Side-chain preferences of a nanobody designed against an MmcQ-like protein

The target is an MmcQ-like protein from the Bacteroidota/Chlorobiota group. Its binding site consists mainly of loops and strands, where hydrophobic side chains lie among lysines.

Target sequence: MNIEELRDFCLSLPGVTEHFPFDETTLVFKVNGKMFALTDLEGPLSVNLKCDPELALELREHYPAVRPGYHMNKQHWNTVDIDGSVSDGLLREWIMISYKLISEKKRKK

Starting nanobody: QLQLVESGGGLVQAGGSMRLSCAASRNIDDYVVGWHRQAPGKQRELVAKIFGDLTYYADSVKGRFTISRDNTKNTVYLQMNSLKVEDTAVYYCAAGEDVDEWEYWGQGTQVTVSS

Structure prediction before any mutation:
Amino acid sequence: MNIEELRDFCLSLPGVTEHFPFDETTLVFKVNGKMFALTDLEGPLSVNLKCDPELALELREHYPAVRPGYHMNKQHWNTVDIDGSVSDGLLREWIMISYKLISEKKRKK
Amino acid sequence: QLQLVESGGGLVQAGGSMRLSCAASRNIDDYVVGWHRQAPGKQRELVAKIFGDLTYYADSVKGRFTISRDNTKNTVYLQMNSLKVEDTAVYYCAAGEDVDEWEYWGQGTQVTVSS
Repeated sequence: MNIEELRDFCLSLPGVTEHFPFDETTLVFKVNGKMFALTDLEGPLSVNLKCDPELALELREHYPAVRPGYHMNKQHWNTVDIDGSVSDGLLREWIMISYKLISEKKRKK
Repeated sequence: QLQLVESGGGLVQAGGSMRLSCAASRNIDDYVVGWHRQAPGKQRELVAKIFGDLTYYADSVKGRFTISRDNTKNTVYLQMNSLKVEDTAVYYCAAGEDVDEWEYWGQGTQVTVSS
């Protein structure tokens, strides 16, 4: 999966928009006004994804490409290196997990 | 629910330095925290924001202001160097779970830069 495929998949999800909220090289995907995926456009391709803390630790244990979230809260975010060691199907599954966590979370008023 | 308290404002001569602090009542790891300012007769403007290691600065303050955080103290700082008269404003700390959607605000602290 390359950056164009990553971008296209994220934008295909209902209600997703893309943003550059910090600088010109930090691309953020939002749903319901909240971030669910973040990627740095410079350097090797990776994506930061939100995940329940227990699953986040399990993924880091089983997949060398999965690291504690770079830039982010390490309890709820993983960084996934898109280096060919993780299949596109599995990566899409993890993106969907992050998307559902954010999009299905009810806001209290 | 989340309370923010600013401190560190006051009077300073042009060219001087000042550090503002924003103390949060609880953990802010999942929050974007930003400093805003409102000068007399002007609209409130975002000055800087921080989320983890990611930072943003308005063009008017780049190279002079530095935003930082101390995770152990739930505190965000704004270091202001080479201050100008036009930096005179009330400075507000704000936080939110969404980028650029500020849910919680402090009371503000006055910064006055004299020539």

All structures and changes in binding described here are predictions of a computational model, not experimental observations. Numbering is sequential along each chain and follows no antibody scheme.

Initially, the binder's CDR2 residues K49, F51, L54 and Y56 gather around target F22, joined by V99 of CDR3. CDR1 meets target N73. Each round modifies the incumbent, the best design so far.

Round 1 combines D to H at position 30 in CDR1 with V to W at position 99 in CDR3, and the calculation disfavors the pair. Binder D30 hydrogen-bonds to target N73, while V99 rests against target P21 and F22. The variant cannot be placed reliably. A lost hydrogen bond or an oversized indole could be responsible, but the two effects cannot be separated.

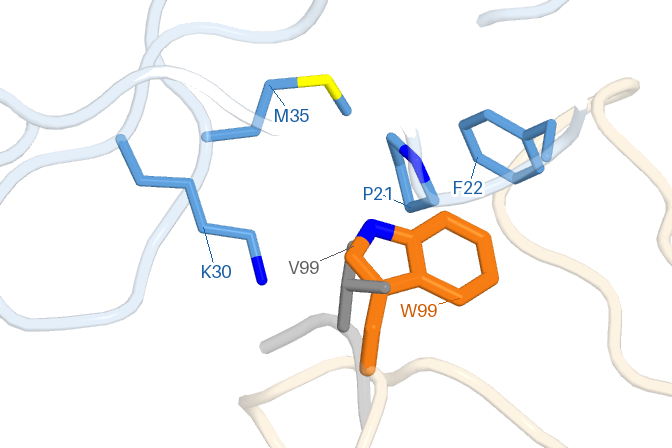
V to W at position 99, with the old side chain gray, the new one orange, and target P21, F22, K30 and M35 blue. These views use one predicted model apiece and draw its polar contacts as dashes; some don't hold up in repeat predictions, and the text doesn't count them.

Round 2, V to P at position 99, is favored and becomes the incumbent. Proline keeps the packing on target P21 and F22 and extends it to K30 and M35, although the backbone hydrogen bond to K30 disappears. Binder D98 and D100 both gain salt bridges to that lysine, and D98 also packs against it. Proline restricts the backbone, so it may hold CDR3 in a shape that presents both acids to the positive charge.

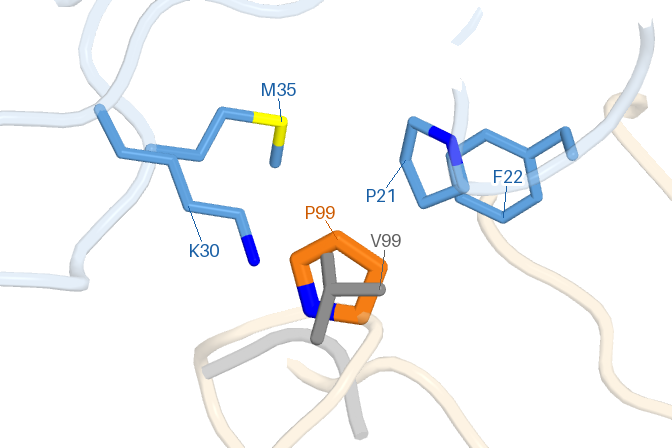
V to P at position 99, beside target P21, F22, K30 and M35.

Round 3, F to Y at position 51 in CDR2, leaves the prediction essentially unchanged, and the incumbent stays. Either ring lies against target F22, M35 and M72, while binder D98 and P99 lose their packing on target K30. The added hydroxyl appears to offer little to this nonpolar patch.

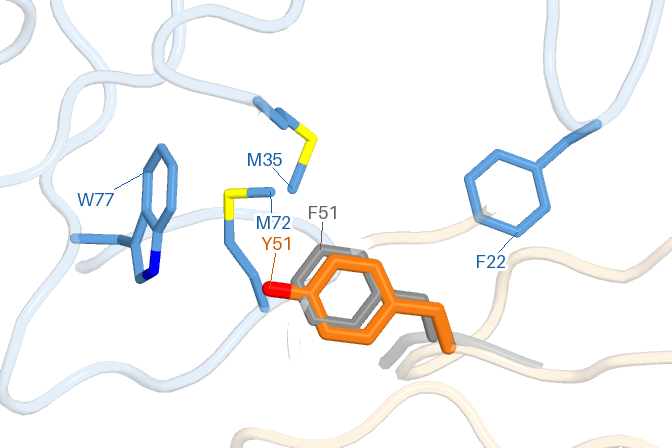
F to Y at position 51, with target F22, M35, M72 and W77.

In round 4, Y to I at position 56 in CDR2 is strongly disfavored. The tyrosine lies against target F22, and with isoleucine the model finds no dependable binding arrangement. A branched aliphatic side chain probably cannot replace the broad contact between two aromatic rings.

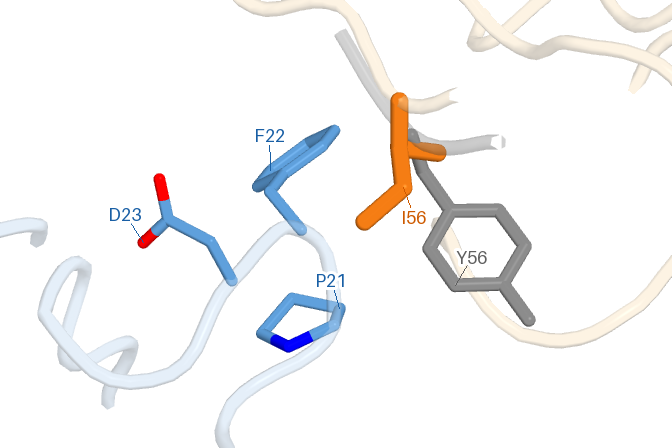
Y to I at position 56, near target P21, F22 and D23.

Round 5 introduces Y to P at position 104 in CDR3, which the calculation disfavors. Neither residue touches the target consistently, so contacts do not explain the result. Proline may distort the backbone at the base of the loop.

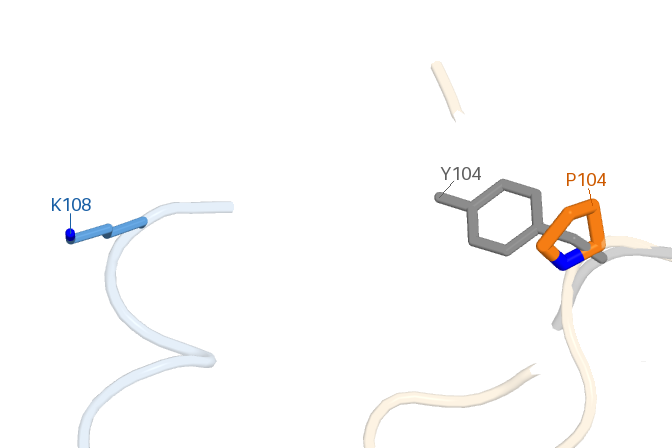
Y to P at position 104, with target K108.

Round 6, Y to R at position 104, is neutral and is not retained. Arginine also makes no lasting target contact. Tolerance of so different a side chain suggests that the proline penalty arises from backbone geometry more than from loss of the ring.

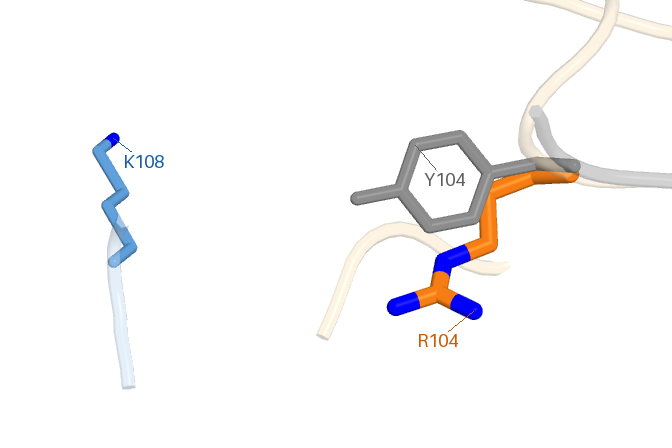
Y to R at position 104, with target K108.

In round 7, T to N at position 55 in CDR2 is neither favored nor disfavored, and threonine stays. Both residues only graze target F22, which may explain the indifference. Binder P99 stops packing on target K30 without evident cost.

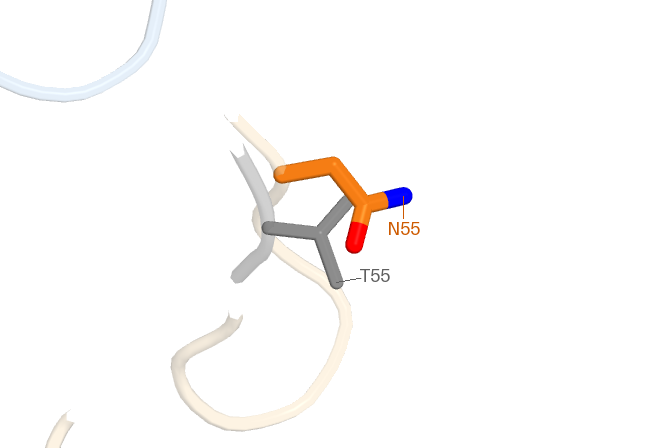
T to N at position 55, with no target residue near enough to draw.

Round 8 pairs F to L at position 51 with D to L at position 98 in CDR3, and the result is disfavored. Binder L51 keeps target F22 but exchanges M35 and M72 for H71. Binder L98 lies against target K34 and W77, giving up aspartate's salt bridge to K30 and hydrogen bond to the M35 backbone. Binder E101 gains contact with target K34, but binder D29 and D53 lose contacts with target N73 and H71, respectively. Either edit could account for the decline.

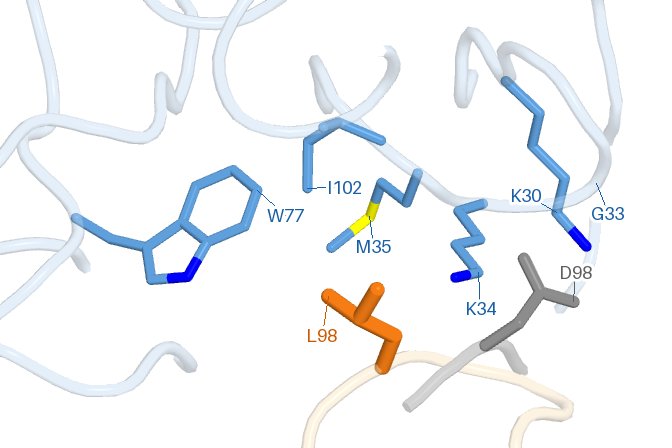
D to L at position 98, among target K30, K34, M35 and W77.

Round 9, D to Y at position 29 in CDR1, makes no appreciable difference and is set aside. Aspartate packs against target N73, whereas tyrosine merely brushes it. Binder D53 also loses its hydrogen bond and packing with target H71, which suggests that these contacts are not decisive.

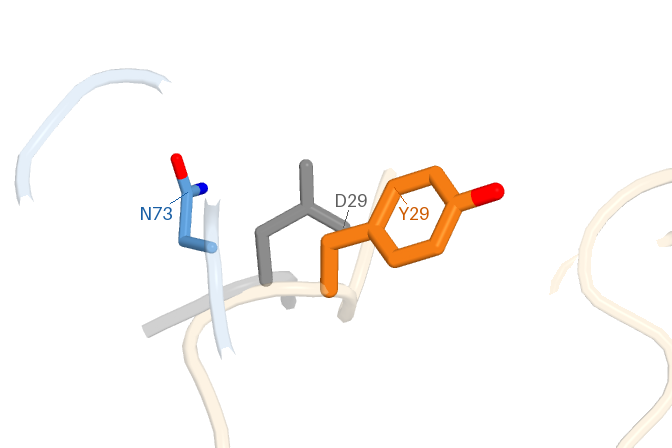
D to Y at position 29, beside target N73.

In round 10, F to V at position 51 is disfavored by the calculation. Valine still touches target F22 but no longer M35 or M72, and binder D53 again loses contacts with target H71. Because the H71 loss is tolerated in round 9, the likelier cause is that valine is too short to reach the methionines.

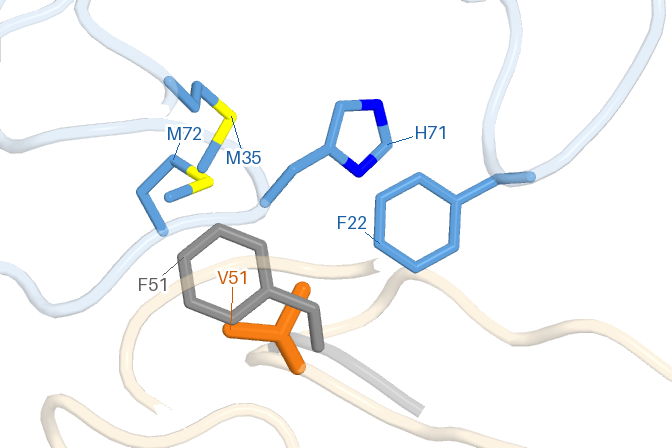
F to V at position 51, with target F22, M35, H71 and M72.

Round 11, G to A at position 96 in CDR3, is disfavored. Neither residue has a stable target contact, yet the surrounding interface rearranges. Binder V32, F51 and D98 pick up target F22, W77 and G33, respectively, while packing is lost between binder P99 and target F22 and between binder D98 and target K30. Glycine may permit a loop conformation that an added methyl group disturbs.

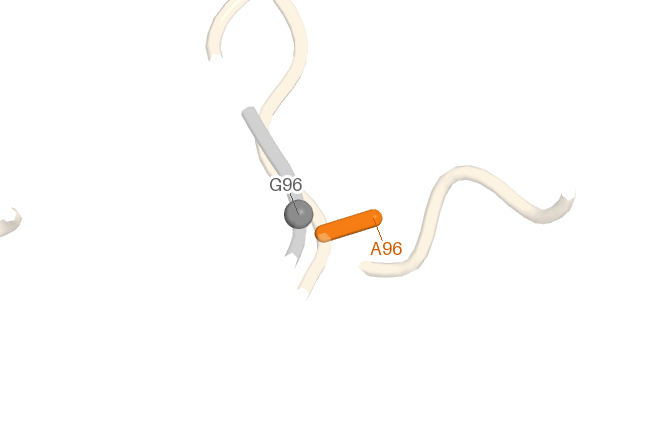
G to A at position 96, with no target residue within drawing range.

Round 12 tests E to Q at position 97 in CDR3, and the calculation disfavors it. Glutamate forms a salt bridge with target K105, whereas glutamine only skims target K34 and M35. The two side chains are nearly the same size, which points to the lost charge as the cause.

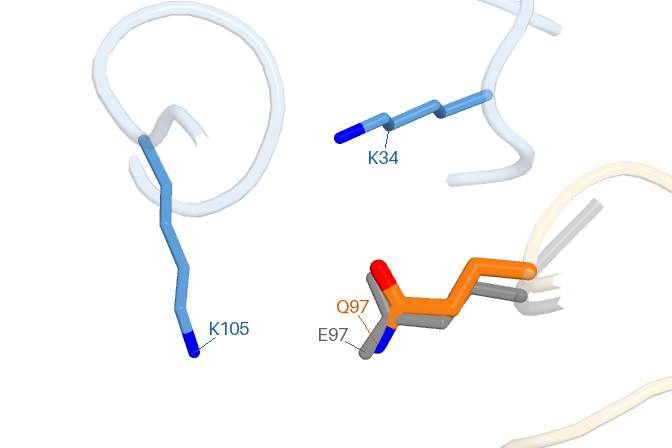
E to Q at position 97, with target K34 and K105.

Round 13 combines F to M at position 51 with D to E at position 53, both in CDR2. The pair is favored and joins P99 in the incumbent. Methionine preserves the contacts with target F22, M35 and M72, and glutamate holds target H71 through a backbone hydrogen bond in place of aspartate's hydrogen bond and packing. Some packing on target N73 and K30 is lost, so the contacts do not readily explain the gain. Flexible methionine may fit the patch better, but neither edit is tested alone.

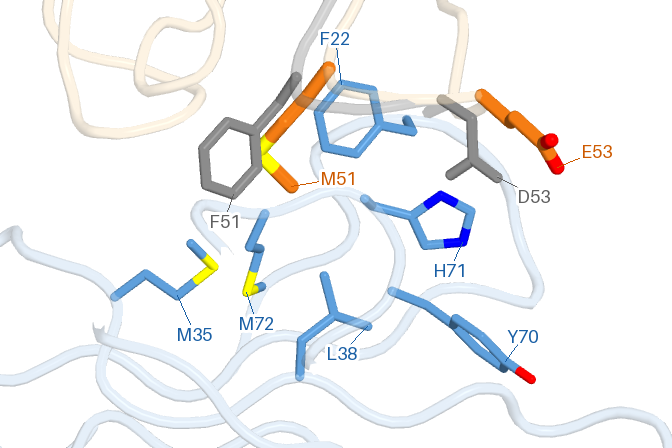
F to M at position 51 and D to E at position 53, with target F22, M35, H71 and M72.

In round 14, G to Y at position 52 in CDR2 is strongly disfavored. Glycine scarcely reaches target H71, while tyrosine lies against H71 and M72 and hydrogen-bonds to the N73 backbone. However, binder E53 loses its backbone hydrogen bond to target H71. The turn may need glycine's small size or backbone freedom more than it benefits from added contacts.

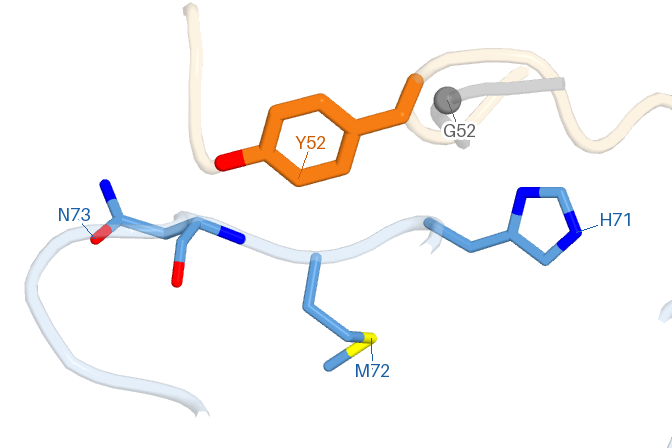
G to Y at position 52, beside target H71, M72 and N73.

Round 15 makes two CDR2 edits, K to F at position 49 and Y to D at position 56, which together are heavily disfavored. Both new residues touch target F22, but the lysine's hydrogen bond to the target P21 backbone is gone and the binder shifts. Binder D30 trades target N73 for K74, binder E97 trades target K105 for H76, and binder D98 loses its salt bridge to target K30. The original pair seems to help set the binder's orientation.

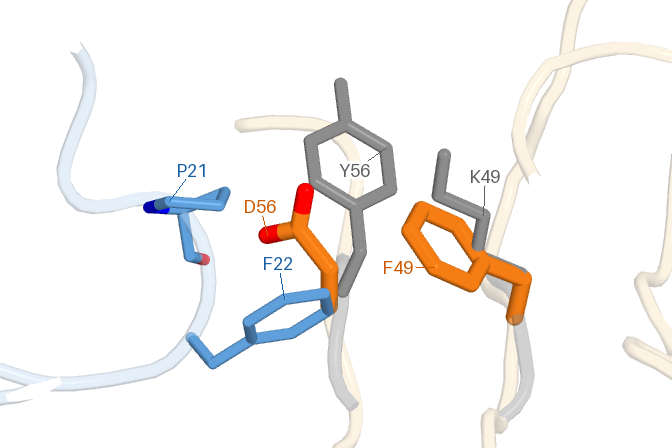
K to F at position 49 and Y to D at position 56 near target P21 and F22, with the old binder laid onto the new pose.

Round 16, L to I at position 54 in CDR2, is disfavored. Both isomers contact target F22 and H71, but binder M51 loses its contact with target M35. Branching closer to the backbone may unsettle the neighboring hydrophobic packing.

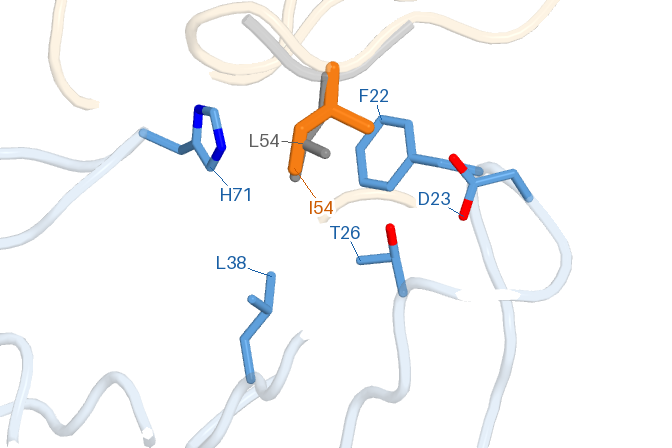
L to I at position 54, with target F22, T26, L38 and H71.

Round 17 couples V to T at position 32 in CDR1 with M to Y at position 51, and the calculation disfavors the combination. Binder position 32 makes no persistent target contact in either form. Tyrosine retains target F22, M35 and M72, but the backbone hydrogen bond from binder E53 to target H71 is lost. The rigid ring may displace CDR2, although an internal effect of threonine cannot be excluded.

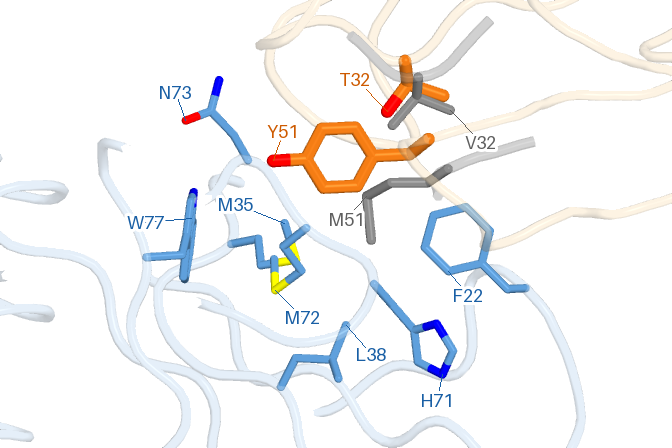
V to T at position 32 and M to Y at position 51, with target F22, M35, H71 and M72.

In round 18, K to W at position 49 is disfavored by a wide margin. Lysine both lies along target F22 and donates a hydrogen bond to the target P21 backbone, and the tryptophan variant has no reliable placement. A bulky ring probably cannot serve both roles, consistent with round 15.

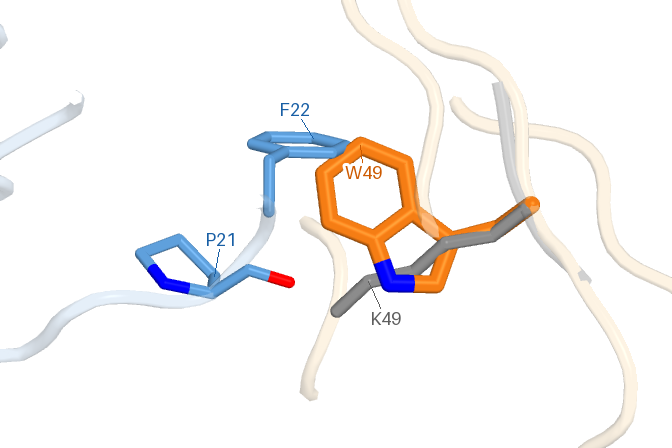
K to W at position 49 near target P21 and F22, with the variant laid onto the earlier design's pose.

Round 19, D to Y at position 98, is favored and enters the incumbent. The salt bridge to target K30 and the hydrogen bond to the M35 backbone are lost, but tyrosine packs against target K34, M35 and I102 and hydrogen-bonds to target K50. Binder P99 regains a backbone hydrogen bond to target K30, and binder K49 and E101 add packing on target P21 and G33, respectively. A ring with a polar tip may suit this mixed surface better than the leucine of round 8, although that edit was not tested alone.

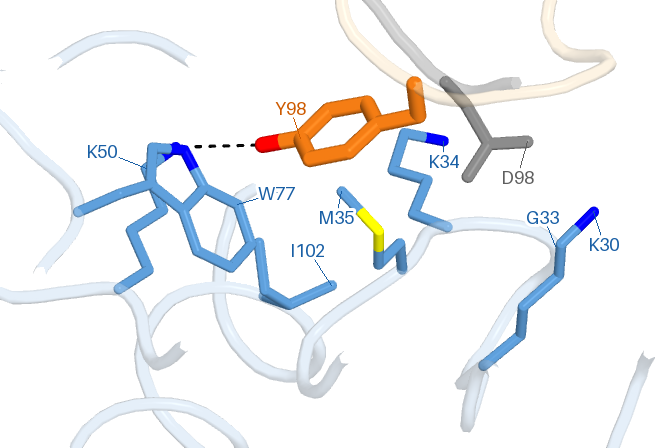
D to Y at position 98, among target K30, K34, M35, K50 and I102.

The best design carries M51, E53, Y98 and P99. The calculation strongly favors it over the start and models its interface with confidence.

Final nanobody: QLQLVESGGGLVQAGGSMRLSCAASRNIDDYVVGWHRQAPGKQRELVAKIMGELTYYADSVKGRFTISRDNTKNTVYLQMNSLKVEDTAVYYCAAGEYPDEWEYWGQGTQVTVSS

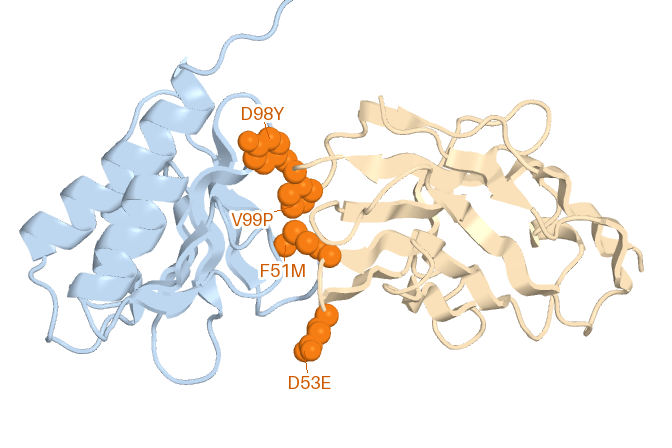
The whole final complex, with the target pale blue, the binder pale orange and the side chains that differ from the start as orange spheres.

The predictions favor a binder that encloses target F22 and reaches M35. In CDR2, this means an aromatic ring at 56, leucine at 54, a lysine at 49 that bonds to the target P21 backbone, and a long hydrophobic side chain at 51, preferably methionine together with E53 beside target H71. In CDR3, they favor proline at 99 and tyrosine at 98, flanked by acids: in the final model, binder E97, D100 and E101 pair with target K50, K30 and K34, respectively. Binder D30 keeps its hydrogen bond to target N73, while binder positions 29, 55 and 104 tolerate some change. The predictions argue against aromatic residues at 49, beta-branched residues at 51, 54 or 56, removal of the charge at 97, proline at 104, and larger replacements for the glycines at 52 and 96, even when these add contacts.